# Mutating a minibinder against a Tox-ART-HYD1 domain-containing protein

The target is a Tox-ART-HYD1 domain-containing protein from Mizuhopecten yessoensis.

Target sequence: MAGEQTQTLYHHTTKEGANGILKSGHIKESTDMKIGAVYGPGVYMTSYGPEKSQEEIALNNYGNQKGIAIKILQAGKTDAIIAIDIPISQVDKVNSIRDIYIANGNVTLRDKKYSLYVRDVCGNAIIRLQCNSHLSSRSSNDVL

Starting binder: QITAAQDEALALLAHDDDDFFEAFYGLDPETRAALERAMEYYLRNGPPRIRDRIRELREKARRQ

This is the structural model for those sequences.
Amino acid sequence: MAGEQTQTLYHHTTKEGANGILKSGHIKESTDMKIGAVYGPGVYMTSYGPEKSQEEIALNNYGNQKGIAIKILQAGKTDAIIAIDIPISQVDKVNSIRDIYIANGNVTLRDKKYSLYVRDVCGNAIIRLQCNSHLSSRSSNDVL
Amino acid sequence: QITAAQDEALALLAHDDDDFFEAFYGLDPETRAALERAMEYYLRNGPPRIRDRIRELREKARRQ
């Protein structure tokens, strides 16, 4: 835990989904009732961050079919990005041509460094929040 | 090594039924045939969740 090596991964979601994540303090694992996530239950993330276009992210996350990507974009599923510094031991990279990582169980934000980006009308990712929980122990003792 | 068709088949299988059928039957015949071969691969070599999903979709396609 302390001193664990981390990597930055990105969870792409709707603006409403991001607000819910911030309010609850965690990203809930996928438990889609139609089919469990293809690689099993967990939080699906990617190394594709705000520097990628929304179309690139949709094609990576949902498959290389333009019709599906259009539906994903129209549903706003690439409109918000939660960037998370997550311990390498908590995630597995799946065997895929696509860039997909799975964290086991829910991903809690409070004990991690994270950022929120929101896409504007031109598709540019605008940073809205940065939290550095690496320093949270100093903050929790800051009743000086 | 996973092929492009195998990877794409997995991605499509993770969508709901209506999205799967719209995408799958909107493909050109050659691409659809490649995805059918990938699904056959997973029926023989894939985990139960993937095999069950493929069988479910095939049964629904037959009943239309």

Every structure and binding outcome here is computed, and none has been measured.

## A11E + R49N

With A11E + R49N, the binder is predicted to hold the target far more loosely than its parent, the starting design, and has no reliable placement. Binder A11, in helix 1, only grazes target Y62, G63 and R98, while binder R49, in helix 4, lies lightly against target residues A37 to G40. Glutamate may crowd the first site, or asparagine may be too short for the second.

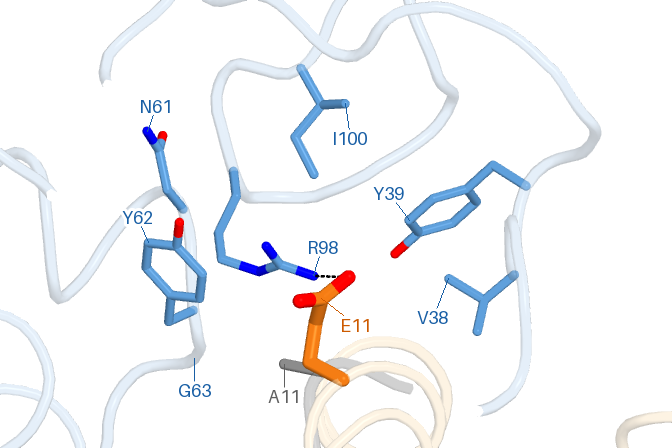
A11E near target Y62, G63 and R98, with the old side chain gray, the new one orange and target residues blue. The close-ups each come from a single predicted structure, whose polar contacts are dashed; only those that persist from model to model count as bonds in the text.

## L10F + A14F

As long as it carries L10F + A14F, the binder is expected to fall far short of the parent. Both helix 1 residues originally rest on target V38, and L10 also meets target Y39. Phenylalanine keeps them hydrophobic but adds rigid bulk, which may explain why no trustworthy complex emerges.

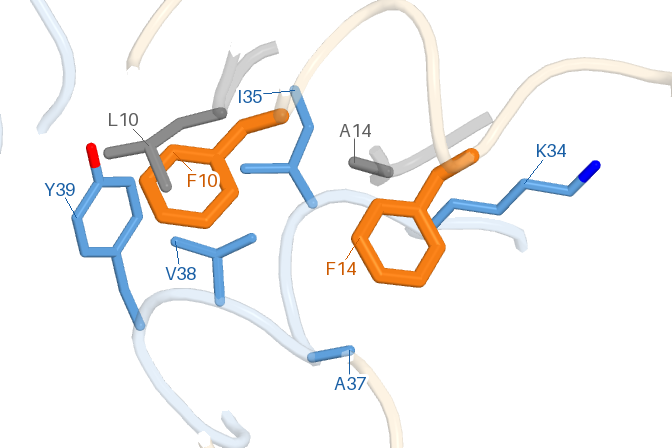
L10F and A14F beside target I35, V38 and Y39.

## D7S + A14G

The predicted effect of D7S + A14G on binding is favorable, and this variant becomes the parent. In helix 1, binder D7 contacts target S96 and I97 and forms a salt bridge with target R98. Serine gives up the S96 contacts, stays against I97 and hydrogen-bonds to R98, while binder E8 takes over the salt bridge.

Binder G14 trades alanine's contact with target V38 for a backbone-to-backbone hydrogen bond with target G36. Binder R49 gains hydrogen bonds to the backbone of target V38 and Y39, although binder L10 leaves V38. Smaller side chains may let the helix settle closer, but neither mutation can be credited alone.

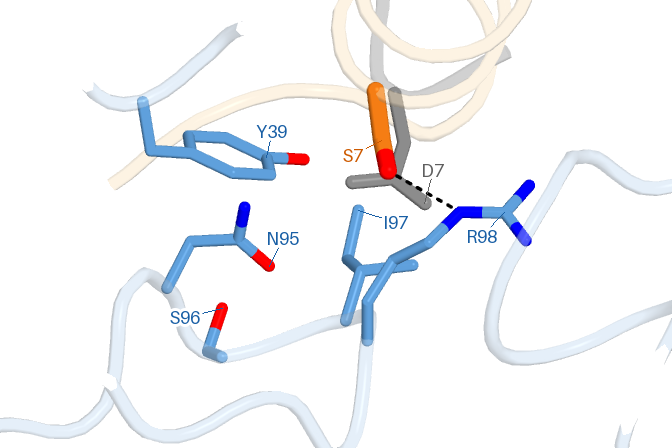
D7S among target N95, S96, I97 and R98.

## E22L + A23P

For E22L + A23P, computed binding worsens sharply, and the model cannot place the binder with confidence. In the parent's helix 2, E22 pairs with target K71 and A23 sits against target I68. Leucine cannot form that salt bridge, and proline lacks the backbone NH that a helix needs, so either could be responsible.

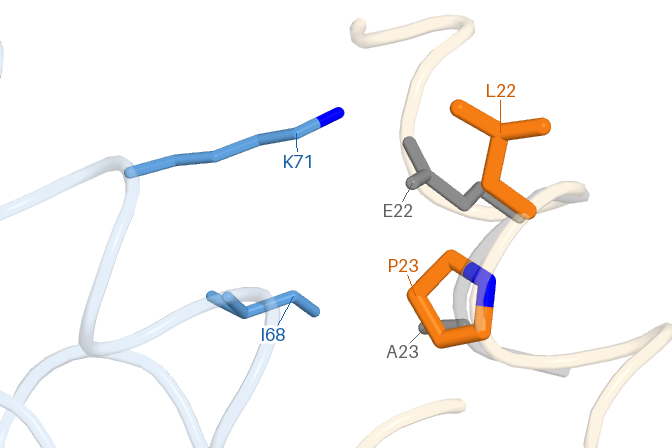
E22L and A23P, laid onto the parent's pose, with target I68 and K71.

## G14F + D16Y

With G14F + D16Y, the predicted grip is much looser and the binding geometry uncertain. Binder G14 hydrogen-bonds through its backbone to target G36, and binder D16, in the following loop, only brushes target K34. A ring at position 14 plausibly hinders that close backbone approach, though the tyrosine may contribute too.

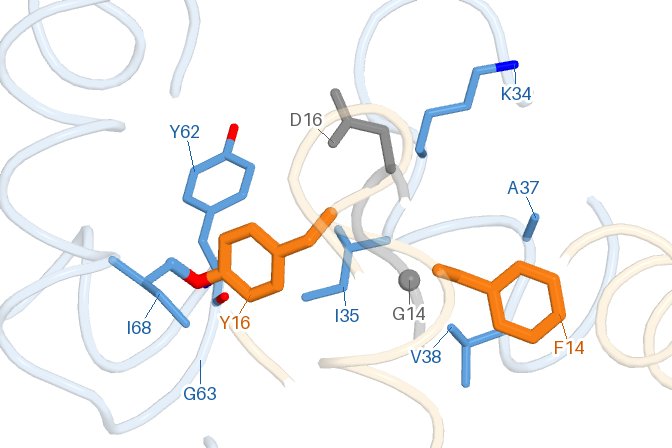
G14F and D16Y near target K34, I35, V38 and Y62.

## D19N + R49P

A binder containing D19N + R49P is expected to underperform the parent badly, with no dependable docking. Asparagine removes the charge that pairs binder D19, in helix 2, with target K71. Binder R49 lies against target M33 and Y39 and hydrogen-bonds to the backbone of target V38 and Y39. Proline has neither arginine's reach nor its hydrogen-bond donors.

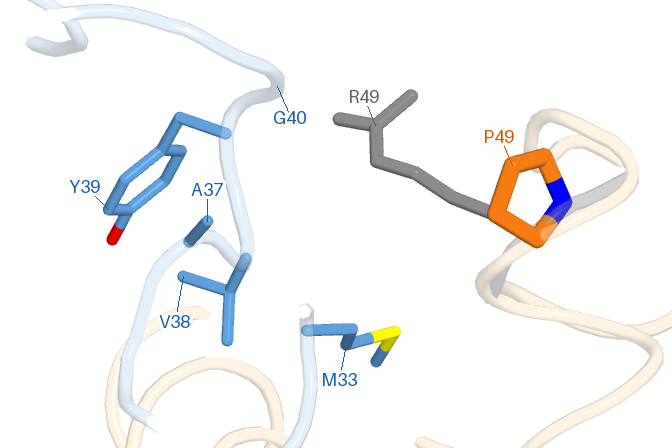
R49P, laid onto the parent's pose, with target M33, V38 and Y39.

## A11R + R53L

The modelled effect of A11R + R53L is strongly detrimental, leaving the binder's placement unresolved. Binder A11 sits near target Y62, G63 and R98. Long side chains of both charges have now fared poorly there, which suggests limited room, though each came with another mutation. Binder R53, in helix 4, leans on target M33 and K34. Leucine removes the like charge beside K34, but any benefit is outweighed.

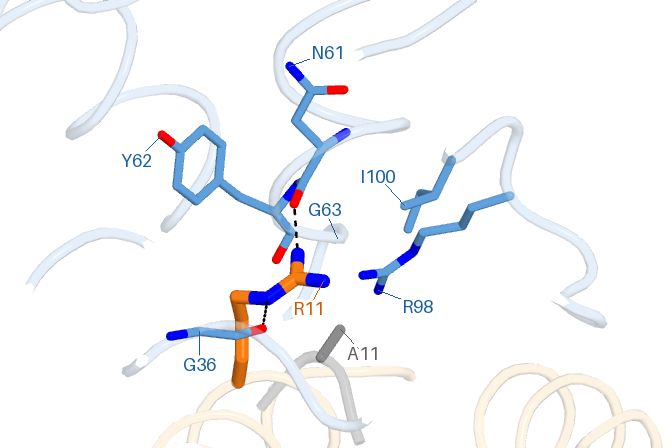
A11R beside target Y62, G63 and R98.

## R49S + I50A

For R49S + I50A, predicted binding drops steeply and no convincing complex forms. Both helix 4 residues contact target M33 in the parent, and R49 also reaches the target backbone. Shortening them together probably strips away both the cover over methionine and those hydrogen bonds.

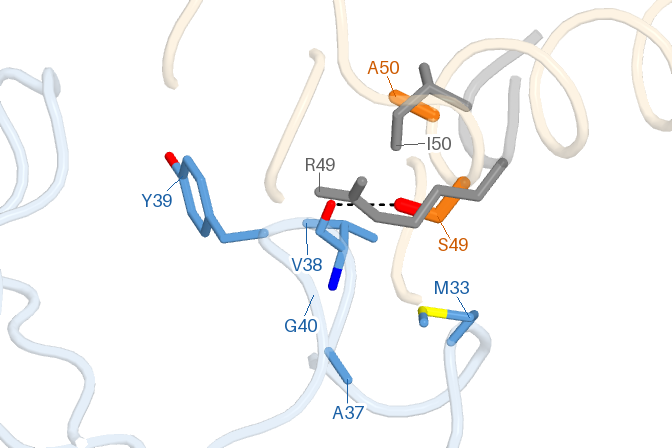
R49S and I50A near target M33, V38 and Y39.

## D16S + L27M

With D16S + L27M, the binder is predicted to hold the target more tightly, and both mutations carry forward. These loop positions are peripheral before and after, with 16 just reaching target K34 and 27 just reaching target Q65. Elsewhere, the backbone of binder I2 gains a hydrogen bond to target S96 and binder S7 gains one to target N95, while binder R49 loses its hold on target Y39. The mutated residues' own contacts do not explain the gain.

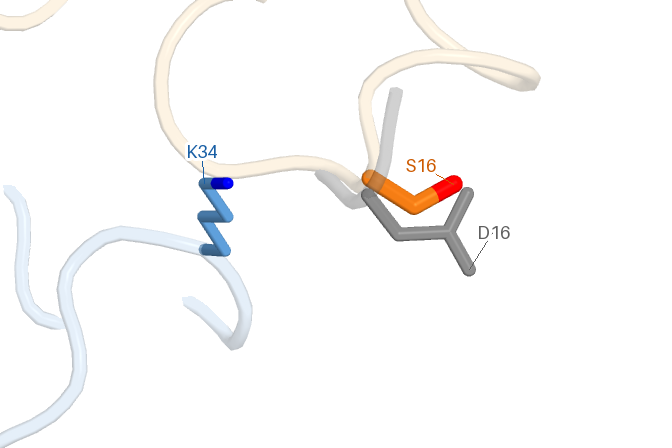
D16S beside target K34.

## L10H + G46A

As long as L10H + G46A is present, the binder is expected to trail the parent by far, without a reliable orientation. Binder L10 rests on the ring of target Y39, where the more polar histidine may be a poorer match. Binder G46 has no lasting target contact, but alanine could restrict the shape of its loop.

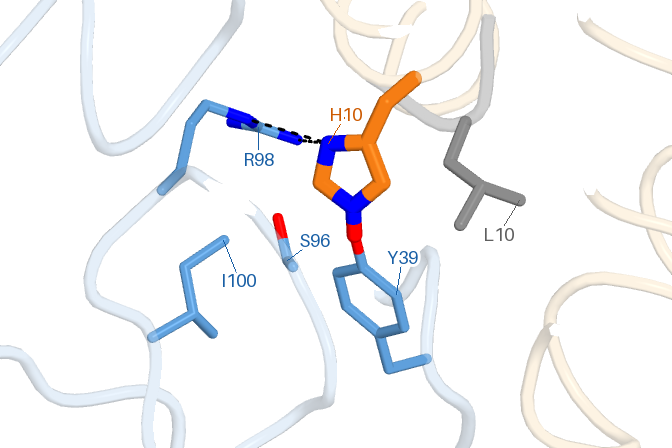
L10H near target Y39, S96 and R98.

## S7G + D19G

The computed effect of S7G + D19G is severely unfavorable, and the complex is poorly defined. Binder S7 hydrogen-bonds to target N95 and R98 and touches target I97, while binder D19 pairs with target K71. Glycine removes both side chains and may loosen both helices. Position 7 may therefore need a hydrogen-bonding group, with small size alone not enough.

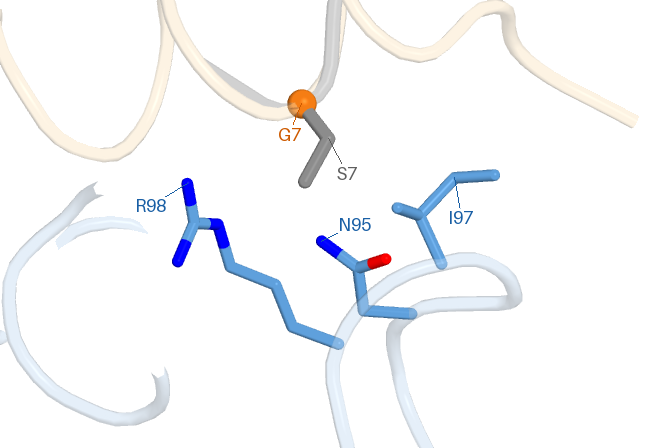
S7G, laid onto the parent's pose, with target N95, I97 and R98.

## E8I + R53E

For E8I + R53E, predicted binding deteriorates greatly, with no credible docked structure. Binder E8, in helix 1, lies against target G63 and N64, hydrogen-bonds to target Q65 and the N64 backbone, and forms a salt bridge with target R98. Isoleucine can make none of those polar interactions. Glutamate at binder position 53 could in principle attract target K34, but it does not rescue the pair.

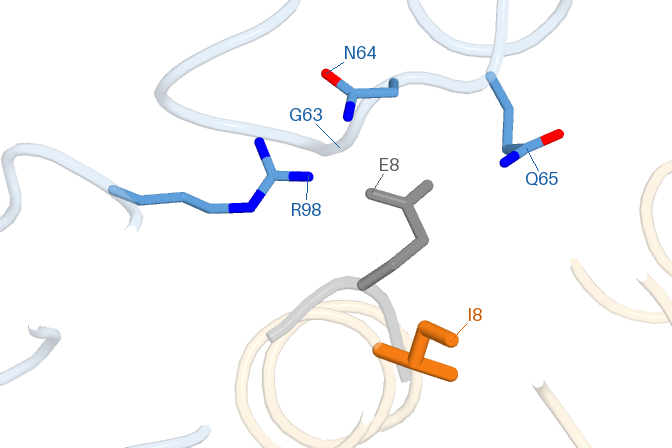
E8I, laid onto the parent's pose, with target G63, N64, Q65 and R98.

## L12F + D17Y

With L12F + D17Y, the modelled hold is far weaker and the binder's position is in doubt. Binder L12, in helix 1, skims target Q65 and I68, and binder D17, in helix 2, forms a salt bridge with target K34. Losing that charge pair is one plausible cause, and the bulk of two new rings is another.

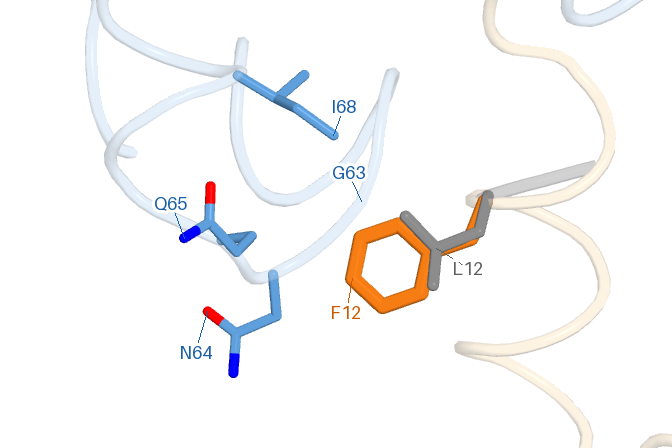
L12F near target N64, Q65 and I68.

## A4E + A9L

A binder carrying A4E + A9L is expected to outbind the parent, and it takes the parent's place. In helix 1, binder A4 hardly reaches target I97, whereas E4 lies against it, presumably using the nonpolar stem of glutamate. Position 9 makes no persistent target contact as either residue, and binder I50 loses contact with target M33. The added cover on I97 may help, but an indirect effect of L9 cannot be excluded.

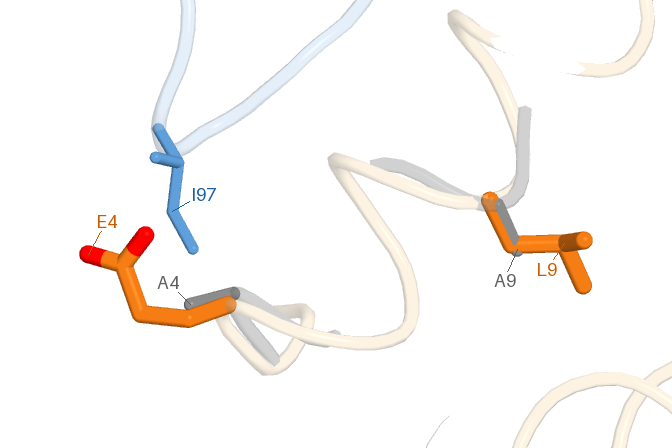
A4E and A9L, with target I97.

## L10H + R62A

The predicted effect of L10H + R62A is heavily detrimental. In this parent, binder L10 touches both target V38 and Y39, but histidine keeps only Y39. Binder position 62, in helix 4, stays off the target throughout. Binder A23 gains contact with target I68, while binder I2 loses target I97. Poorer hydrophobic packing is a reasonable inference, though R62A could affect the binder itself.

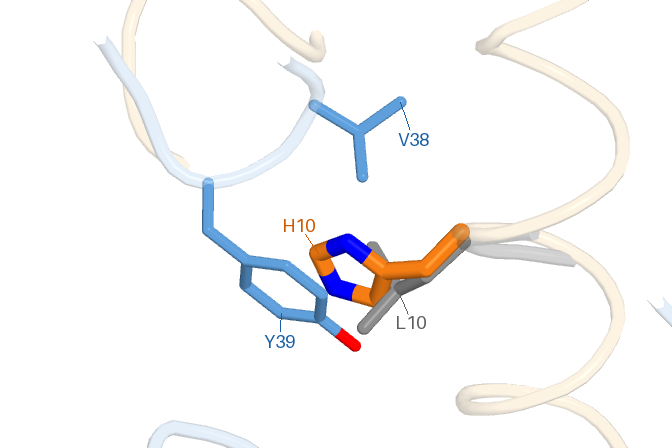
L10H with target V38 and Y39.

## L10H + R51A

For L10H + R51A, computed binding worsens, though less drastically. Binder H10 again lacks leucine's contact with target V38, but now hydrogen-bonds to target Y39 as well as touching it. Binder A23 again gains target I68, and binder position 51, in helix 4, has no stable target contact before or after. L10H accompanies a predicted loss with three different partners, which implicates it without isolating it.

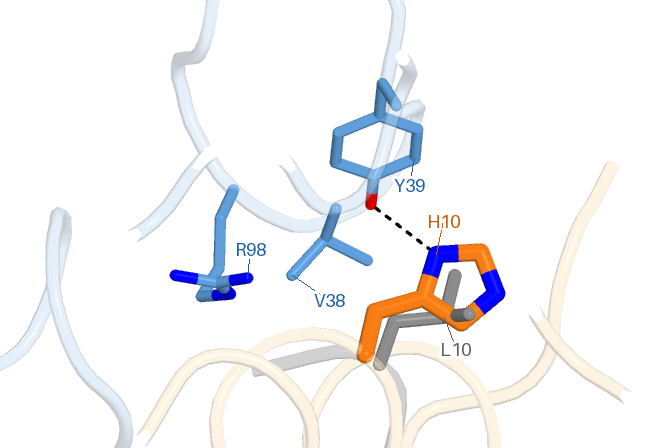
L10H near target V38, Y39 and R98.

## D19K + R49F

With D19K + R49F, the binder is predicted to attach far more loosely, and in a different pose. Binder K19 loses aspartate's salt bridge with target K71, which it would tend to repel. The parent's R49 contacts target M33 and G40 and hydrogen-bonds to the backbone of target A37. F49 instead lies against target E55, A69, I70 and L73, so its new contacts come at the expense of the original arrangement.

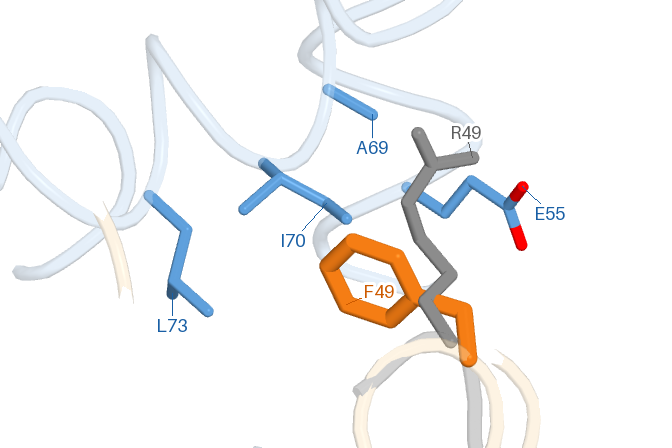
R49F, with the old binder laid onto the new pose, beside target E55, A69, I70 and L73.

## G14Y + D19W

As long as it includes G14Y + D19W, the binder is expected to perform far below the parent. Binder Y14 fits against target I35, G36 and Y62, but glycine's backbone hydrogen bond to G36 is gone. Binder W19 spreads over target I68, K71 and I72 in place of the salt bridge, and binder I2 loses target I97. The added aromatic surface apparently cannot repay the lost polar interactions.

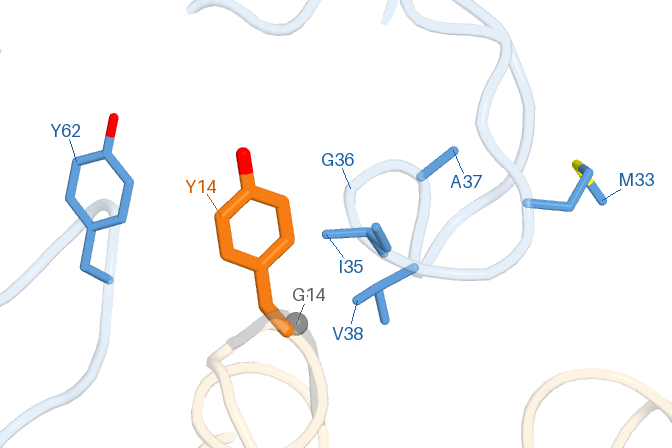
G14Y among target I35, G36, V38 and Y62.

## I2K + E4L

The modelled effect of I2K + E4L is strongly unfavorable. Binder I2, in the N-terminal loop, rests on target I97 and hydrogen-bonds through its backbone to target S96, whereas lysine only skims target V94 and I97. Binder L4 keeps glutamate's contact with I97. Further along, binder E8 loses target G63 and its hydrogen bond to target Q65, and binder M27 replaces A23 against Q65. Releasing the N-terminus may shift helix 1, though L4 could share the responsibility.

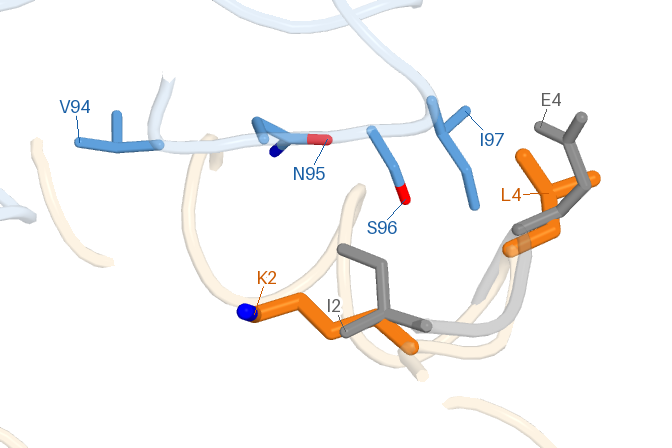
I2K and E4L near target V94, S96 and I97.

## What this target asks of a binder

The best design combines D7S + A14G, D16S + L27M and A4E + A9L. It is predicted to bind far better than the starting design, with a confidently modelled interface.

Final binder: QITEAQSELLALLGHSDDDFFEAFYGMDPETRAALERAMEYYLRNGPPRIRDRIRELREKARRQ

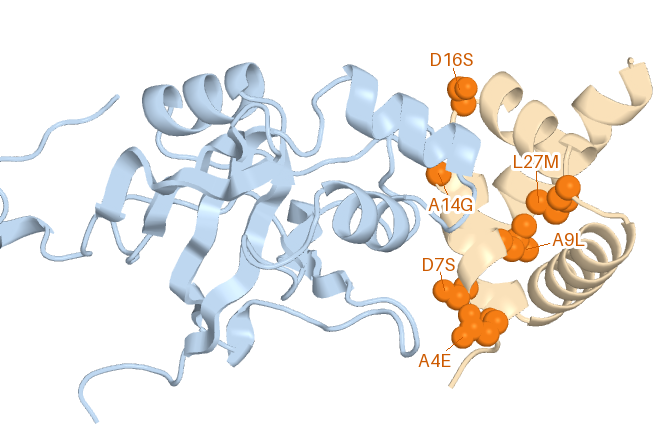
The whole final complex, with the target pale blue, the binder pale orange and side chains that differ from the start as orange spheres.

Because every variant changes two residues, preferences at single positions remain inferences. At the binder's N-terminal end, the predictions favor I2 and E4 against target I97, a small hydrogen-bonding S7 for target N95 and R98, and an acidic E8 linking target N64, Q65 and R98. Further along helix 1, they favor aliphatic L10 on target V38 and Y39, a small residue at 11, and glycine at 14 for the backbone bond to target G36. Binder H15 contacts target Y62 and I68 in both the starting and final designs, but is never varied.

In helix 2, the predictions favor acidic side chains, with binder D17 facing target K34 and binder D19 and E22 facing target K71. In helix 4, they favor the long arginines at 49 and 53 over target M33, with R49 also reaching the target backbone, and hydrophobic I50 on target V38. Binder E56 supplies another salt bridge to target K34.

The predictions argue against rings at binder positions 10 and 14, lysine at 2, proline within the contacting helices, and trading salt bridges or backbone hydrogen bonds for hydrophobic bulk.